# Reading a minibinder's interface with a DUF4126 domain-containing protein

The target was a DUF4126 domain-containing protein.

Target sequence: MIGFNKNMLGGLIGALVLNVVHSAAKRFDPEAPAVDEVGEEAMKKTVSAAGFKPPKGNALVAATFGADVASNAMLYTLIGYGGDKHRVLRGALLGTVVGLATLTIPEQAGLNAEPIKKTERTKLMTVTWYVIGGVAAALAIKALRKKTSF

Starting binder: DKEEEAEIAFIKSFTLVFQALQKAEELDEILDDDGDDGDDDDEEADELIEEIIELVEEAAEYQLEFRRKAA

In silico complex, binder last:
């Protein structure tokens, strides 16, 4: 399908790793961040602002999941464009930036950030999950190693 | 029921992500050996990339299933 972009495929792998870690933690730790709850509120408000009826139930879950994976994969794709040196450090730094943005932007946008800011531990987990995803994306891109067709 | 199905979907998604990473490592090894067997390596690399894409797509489907059933 999109076999010409190793950076994008690696970024997608990182986004899926992030999602696995987030899902596992959410099931077993009551203080784990629920980024999906913030994303669902954002999805409903964005769709309503565009003039459409917001999705409910499984449609909301699917739309939010798709937007979450796509946005994180696109951000993590950027790790590959900085060259070969320090790729893992770049992945960790990008993950940190994205994690911090996830903690700050929802409140600025008028969303309820409580699911990701319950405690200091919740905030640390949020950033950590995005760092884990960024490192995974960097490692996947490194392993793919073939120059992208961009 | 739903809890068991969610656990199965989670395990499948984890396994598929891990397999995609393993195939990416295999691709990296093949491309490092380019000078030995160029034409055959290109075909193997294309097949591995297609397999990685399929694994990733399948993992995403199971992750969505996990979210839906875990809610």
């Amino acid at each position: 399908m999109i076999g010409f972009n190793k950076n994008m495929l690696g970024g997608l792998i990182g986004a899926l790793v992030l999602n696995v870690v987030h899902s596992a933690a959410k099931r077993f730790d009551p203080e784990a961040p629920a980024v999906d709850e913030v994303g669902e509120e954002a999805m409903k408000k964005t769709v309503s602002a565009a003039g459409f009826k917001p999705p409910k139930g499984n449609a909301l879950v699917a739309a939010t999941f798709g937007a979450d994976v796509a946005s994180n994969a696109m951000l993590y794709t950027l790790i590959g464009y900085g060259g070969d040196k320090h790729r893992v450090l770049r992945g960790a730094l990008l993950g940190t930036v994205v994690g911090l943005a996830t903690l700050t932007i929802p409140e600025q946008a008028g969303l309820n950030a409580e699911p990701i800011k319950k405690t200091e531990r919740t905030k640390l987990m949020t950033v950590t999950w995005y760092v884990i995803g960024g490192v995974a994306a960097a490692l996947a891109i490194k392993a793919l190693r073939k120059k992208t067709s961009f | 029921d739903k809890e068991e199905e969610a656990e199965i979907a989670f395990i499948k998604s984890f396994t598929l992500v891990f397999q995609a990473l393993q195939k990416a490592e295999e691709l990296d090894e093949i491309l490092d050996d380019d000078g030995d067997d160029g034409d055959d390596d290109d075909e193997e690399a294309d097949e591995l990339i297609e397999e990685i894409i399929e694994l990733v797509e399948e993992a995403a489907e199971y992750q969505l299933e996990f979210r839906r059933k875990a809610a």

All structures and binding changes described here were computed predictions, not measurements.

## The polar patch and the end of helix 1

The first variant swapped R to K at position 67, in binder helix 2. The starting design had no reliable placement on the target, so the arginine's partners were unknown. At a quick pass, the swap seemed neutral for predicted binding. K67 lay against target F65 and kept the positive charge, perhaps explaining the tie. The starting design remained the incumbent, the best so far.

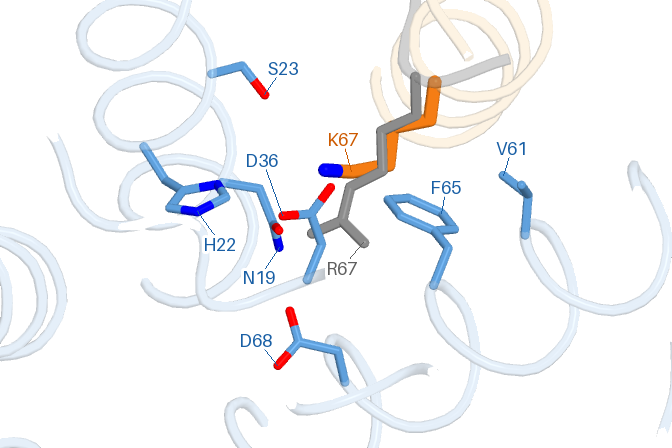
R to K at position 67, with the old side chain gray, the new one orange, and target N19, H22, S23, D36, V61, F65 and D68 blue. Here and below, any dashes link polar atoms that lie close in one sampled model; the discussion ignores those that don't recur across predictions.

The next variant combined D to Q at position 28, in helix 1, with R to T at position 68, in helix 2. Neither old residue had dependable contacts. The predicted outcome, against the incumbent, was a loss. Placement stayed uncertain, so contacts could not explain it, and both swaps were dropped.

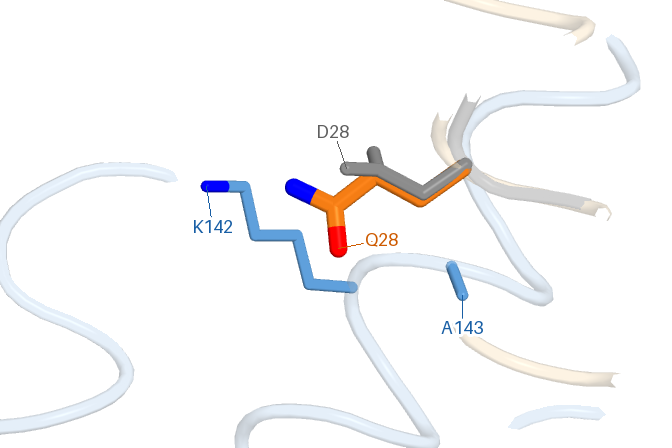
D to Q at position 28 near target K142 and A143, with the old binder laid onto the new pose.

Then came F to N at position 66, in helix 2, where the phenylalanine's partners were likewise unknown. With this swap, the modelled complex seemed more tightly bound. N66 only grazed target S23 and R27, but a small polar side chain probably suited those neighbours better than an aromatic ring. This variant became the incumbent.

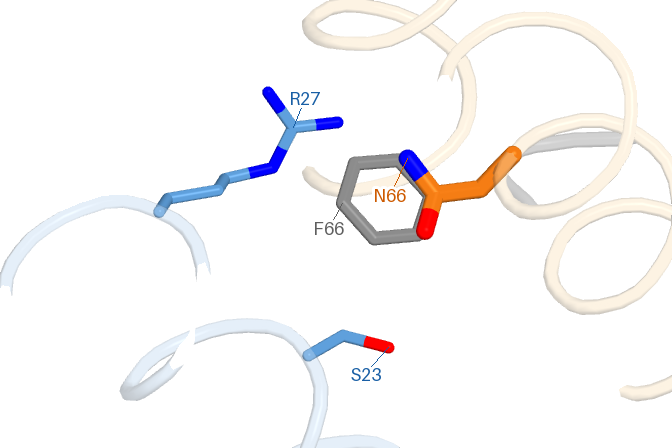
F to N at position 66, beside target S23 and R27.

## Along the two helices

In helix 1, A to V at position 24 replaced an alanine that just brushed target A143. On a first look, the swap seemed to help predicted binding greatly. V24 settled against target A140, binder V17 and L21 gained contact with target V17, and binder L27 met target A143, although binder L21 left target I13 and binder I52 left target L9. The extra nonpolar bulk plausibly seated the helix better on this hydrophobic surface. V24 was carried forward with N66.

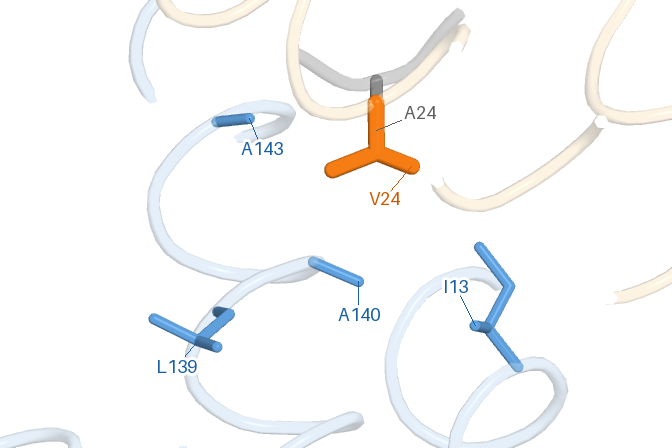
A to V at position 24, among target I13, L139, A140 and A143.

The swap of E to A at position 57 changed a helix 2 residue with no lasting target contact. Relative to the incumbent, the computed outcome was a wash. The alanine found no steady partner either, suggesting that the position contributed little to the interface. E57 stayed.

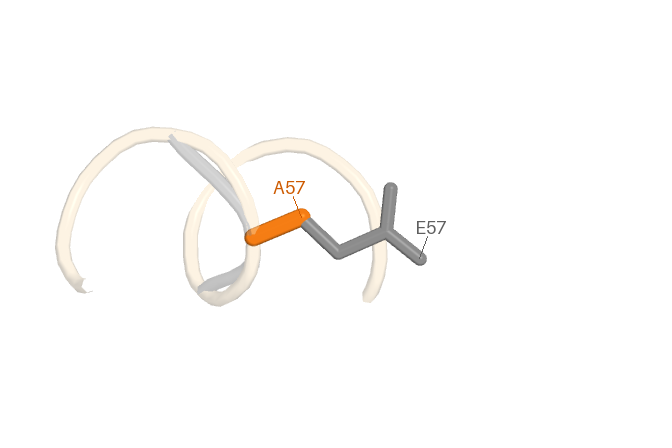
E to A at position 57, with no target residue close enough to draw.

One variant paired V to I at position 17 with L to N at position 27. Binder V17 had rested on target V17 and V20, and binder L27 on target A143 and L144. With both swaps, the predicted complex seemed far more loosely bound. I17 touched target L16 and V20, N27 held no steady contact, and binder E7 lost its salt bridge to target R27. Removing leucine from a hydrophobic patch was a plausible cause, but neither swap was tested alone. Both were discarded.

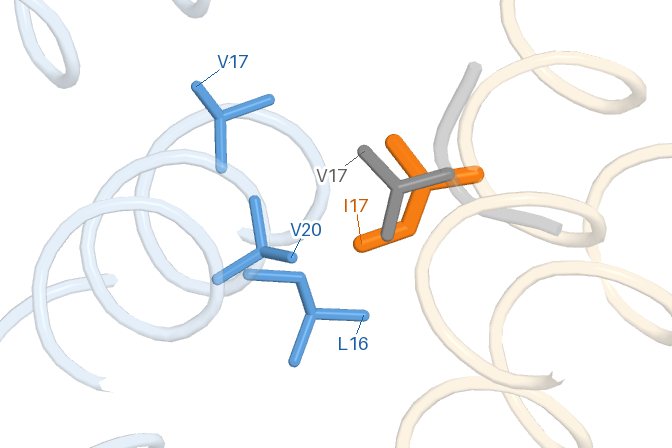
V to I at position 17, with target L16, V17 and V20.

Near the start of helix 1, E to D at position 7 shortened a side chain that lay along target R27 and formed a salt bridge with it. A quick reading of the prediction showed little change in binding. D7 gave up the packing but kept the bridge, so charge probably mattered more than length. The incumbent kept E7.

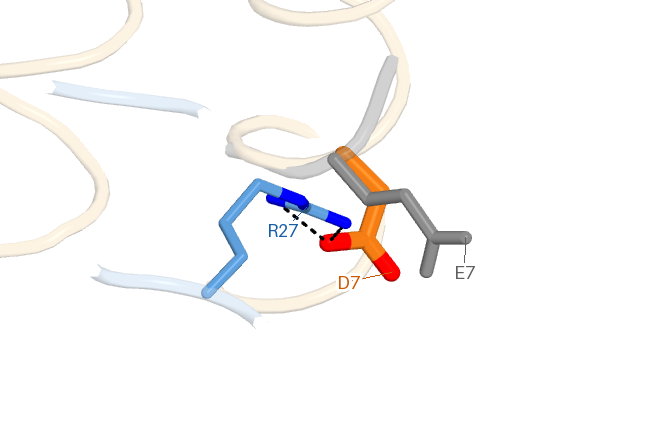
E to D at position 7, beside target R27.

Next, F to L at position 14 replaced a ring that leaned on target V20. Set against the incumbent, the predicted result was a draw. Leucine still reached V20, though binder V17 lost that contact and binder Q63 stopped packing against target N19. Either hydrophobic side chain apparently served, and F14 was retained.

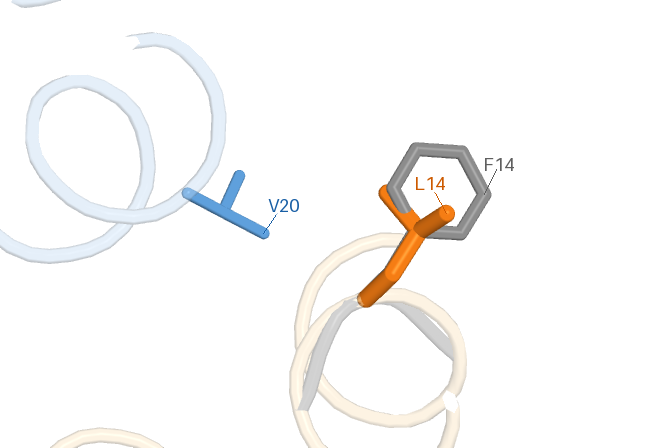
F to L at position 14, beside target V20.

In helix 2, A to Y at position 45 enlarged a residue that sat against target K147. With tyrosine there, the modelled complex seemed more loosely bound. Y45 touched target K6 and K147 and hydrogen-bonded to K6 and the L144 backbone. However, binder L21, V24 and L27 lost their packing on target V17, A140 and A143, respectively. Accommodating the ring may have unseated helix 1, costing more than the new bonds returned. A45 stayed.

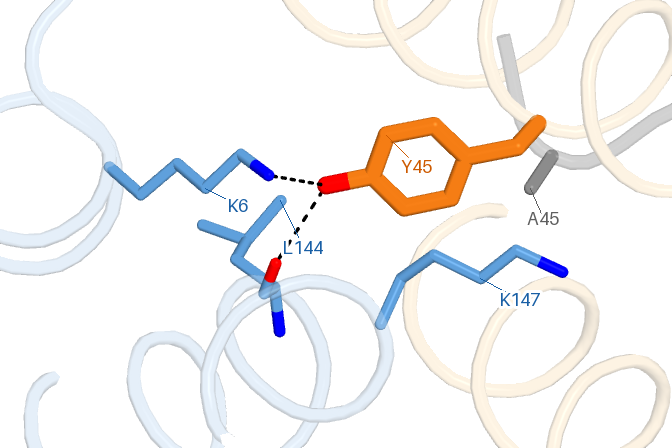
A to Y at position 45, with target K6, L144 and K147.

## The surface around target V20

The swap of S to V at position 13 altered a helix 1 serine that only skimmed target V20. At a glance, it seemed to hurt predicted binding badly. V13 made fuller contact with V20, but binder E7 lost its hold on target R27 and binder F10 came off target S23. The branched side chain may have displaced the start of the helix, and it was not kept.

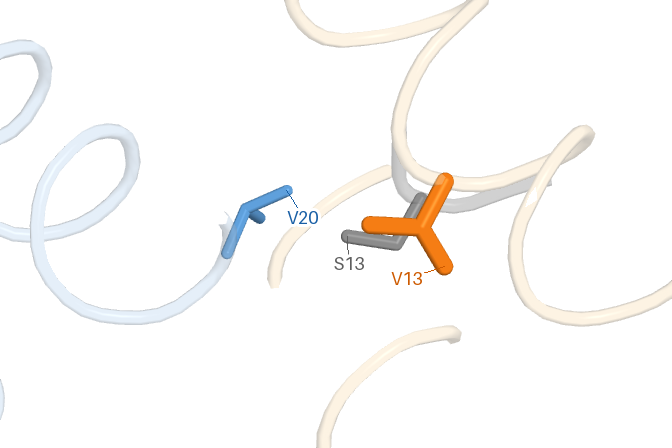
S to V at position 13, beside target V20.

Another variant joined L to F at position 21 with R to M at position 67. L21 had touched target V17, while R67 had hydrogen-bonded to target N19, rested on F65 and formed a salt bridge with D68. The computed outcome, compared with the incumbent, was a large loss. F21 spread over target I13, V17 and A136, and M67 touched target V61 and F65 without the arginine's polar bonds. Binder E7 also lost target R27. Either crowding by the ring or the missing charge could have been responsible, and the pair was dropped.

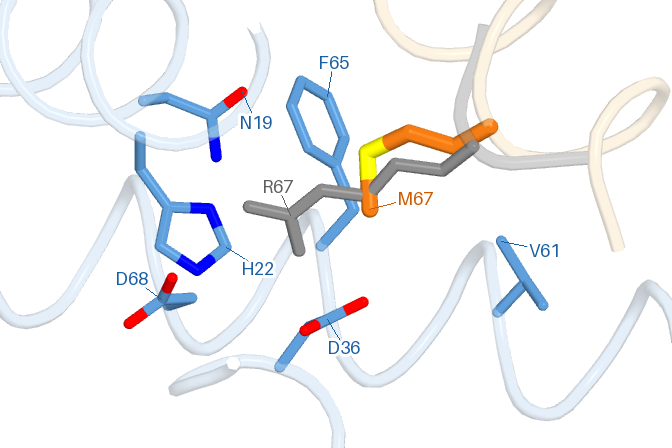
R to M at position 67, with target N19, H22, D36, V61, F65 and D68.

The serine that skimmed target V20 changed again in S to T at position 13. With threonine, the predicted complex seemed much more loosely bound. T13 still scarcely reached V20, but binder A60 and Q63 lost target L16, with Q63 shifting toward target S23. Threonine keeps a hydroxyl yet branches like valine, so the two results suggested a problem of shape more than polarity. S13 remained.

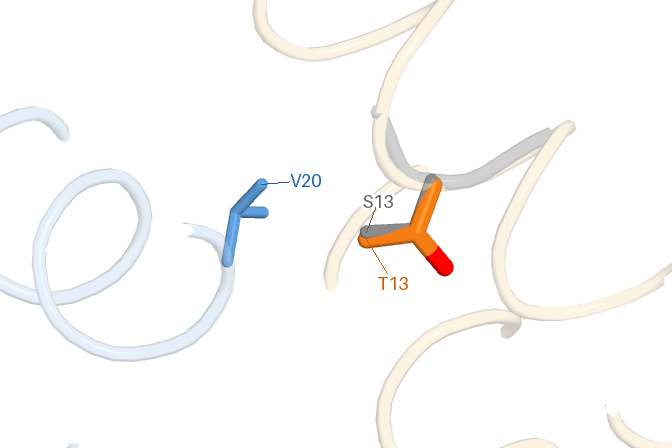
S to T at position 13, beside target V20.

## Target A140 and L16

The swap of V to E at position 24 put a charge where valine had nestled against target A140. In brief, it seemed to hurt predicted binding severely. E24 touched target A140 and A143 and made a modelled hydrogen bond to the A140 backbone, but binder D28 lost its salt bridge to target K142 and its backbone hydrogen bond to K146. A carboxylate is costly to strip of water, and this nonpolar patch probably offered little compensation. V24 stayed.

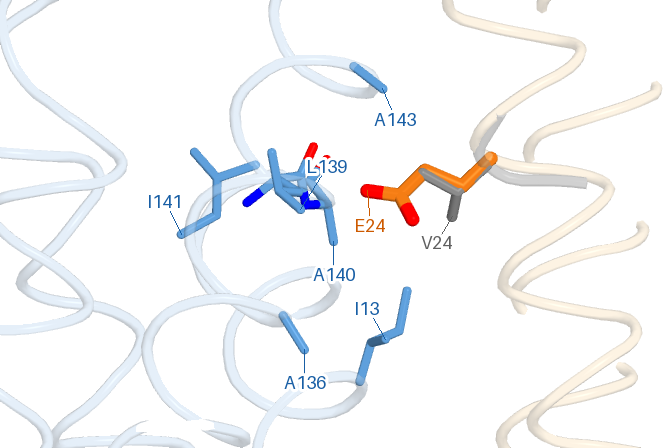
V to E at position 24, among target I13, A136, L139, A140, I141 and A143.

In helix 2, Q to Y at position 63 replaced a glutamine that touched target L16, N19 and F65 and hydrogen-bonded to N19 and the L16 backbone. Against the incumbent, the predicted outcome was a heavy loss. Y63 bonded to target S23 and the N19 backbone and reached V20, but both it and binder A60 left target L16. Binder R67 turned from target N19 and F65 toward D36. The ring likely disrupted a network that glutamine fitted, and Q63 was retained.

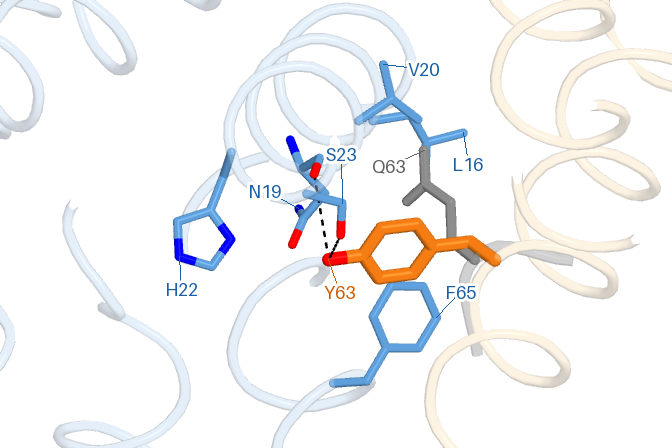
Q to Y at position 63, with target L16, N19, V20, H22, S23 and F65.

A turn away, A to F at position 59 changed an alanine at the edge of contact with target L16. With phenylalanine, the computed complex seemed far more loosely bound. The binder could no longer be placed reliably, so a lack of room for the ring was only a guess. The incumbent stood.

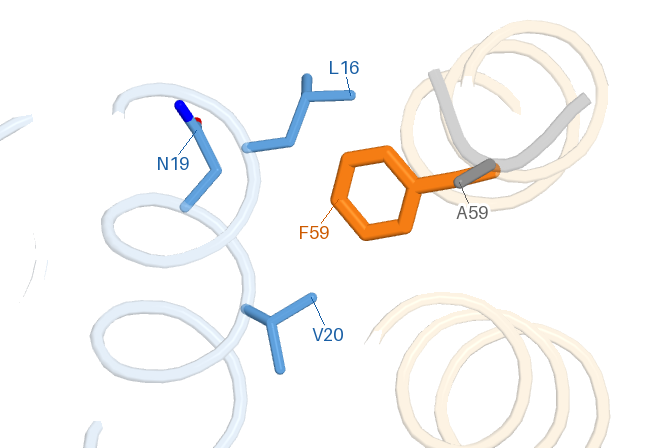
A to F at position 59, near target L16, N19 and V20.

## The tip of helix 2

The swap of R to G at position 67 removed the side chain that engaged target N19, F65 and D68. On a quick pass, it seemed to hurt predicted binding sharply. G67 hardly reached target V61, and binder L64 and R68 both came off that residue. Lost polar bonds and glycine's tendency to loosen helices were likely reasons. A need for positive charge would also fit the lysine and methionine variants, although one was compared with an uncertain starting complex and the other carried a second swap. R67 stayed.

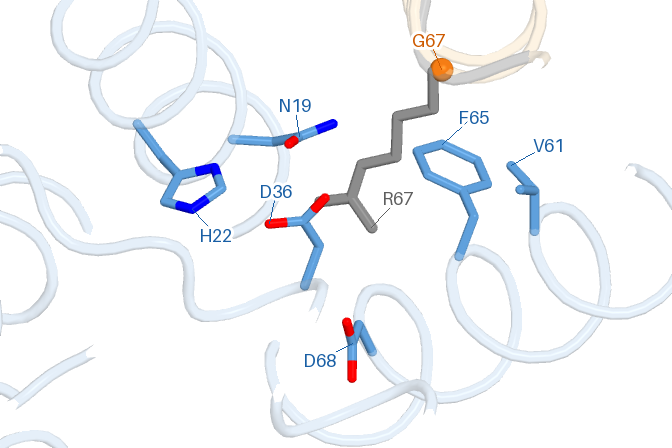
R to G at position 67, with target N19, H22, D36, V61, F65 and D68.

A further variant combined N to D at position 66 with R to V at position 68. N66 had lightly touched target S23, and R68 had lain against target N58 and V61. The predicted outcome, with the incumbent as the comparison, was a gain. D66 hydrogen-bonded to target S23 and formed a salt bridge with R27, while V68 kept the arginine's partners. The backbone of binder A6 also bonded to target R27, though binder L64 left target V61. The new charge pair was a plausible explanation, but neither swap was isolated. Both were kept.

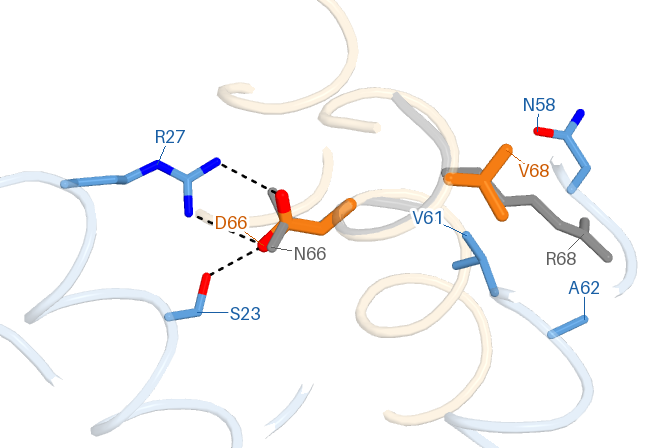
N to D at position 66 and R to V at position 68, with target S23, R27, N58, V61 and A62.

## The whole interface

That variant was the best overall. It differed from the start by carrying V24, D66 and V68, and was predicted to bind far better.

Final binder: DKEEEAEIAFIKSFTLVFQALQKVEELDEILDDDGDDGDDDDEEADELIEEIIELVEEAAEYQLEDRVKAA

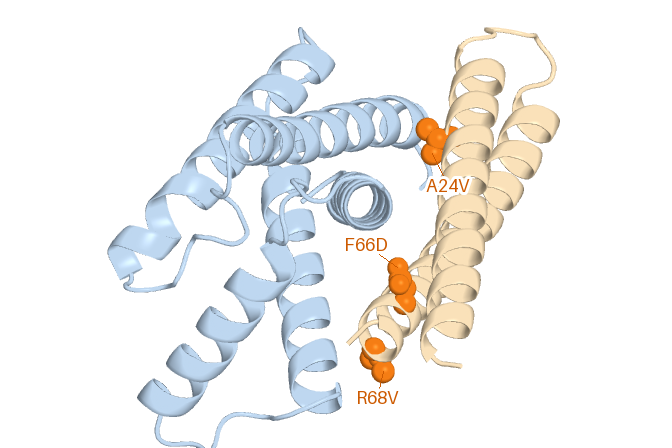
The final complex, with the target pale blue, the binder pale orange, and side chains that differ from the start as orange spheres.

The predictions favored a hydrophobic face spanning both binder helices. In helix 1, F14, V17 and L21 covered target V17 and V20, while V24 and L27 met target A140, A143 and L144. Leucine served about as well at position 14, and position 24 preferred valine to alanine or glutamate. In helix 2, I49, I53, V56, A60 and L64 extended that face.

Around it, the favored design placed complementary polar groups. Acidic side chains at binder positions 7 and 66 paired with target R27, against which binder F10 also rested. Binder D28, D32, D42 and D46 met the target's lysine cluster of K142, K146 and K147. Target N19, F65 and D68 appeared best served by glutamine at binder position 63 and a long, positive side chain at 67.

The predictions argued against branching at binder position 13, a negative charge at 24, aromatic rings at 45, 59 and 63, and glycine at 67. Less certainly, since it came in a pair, they disfavored a polar residue at 27. Above all, they discouraged swaps that gained local contacts while unseating the rest of the interface.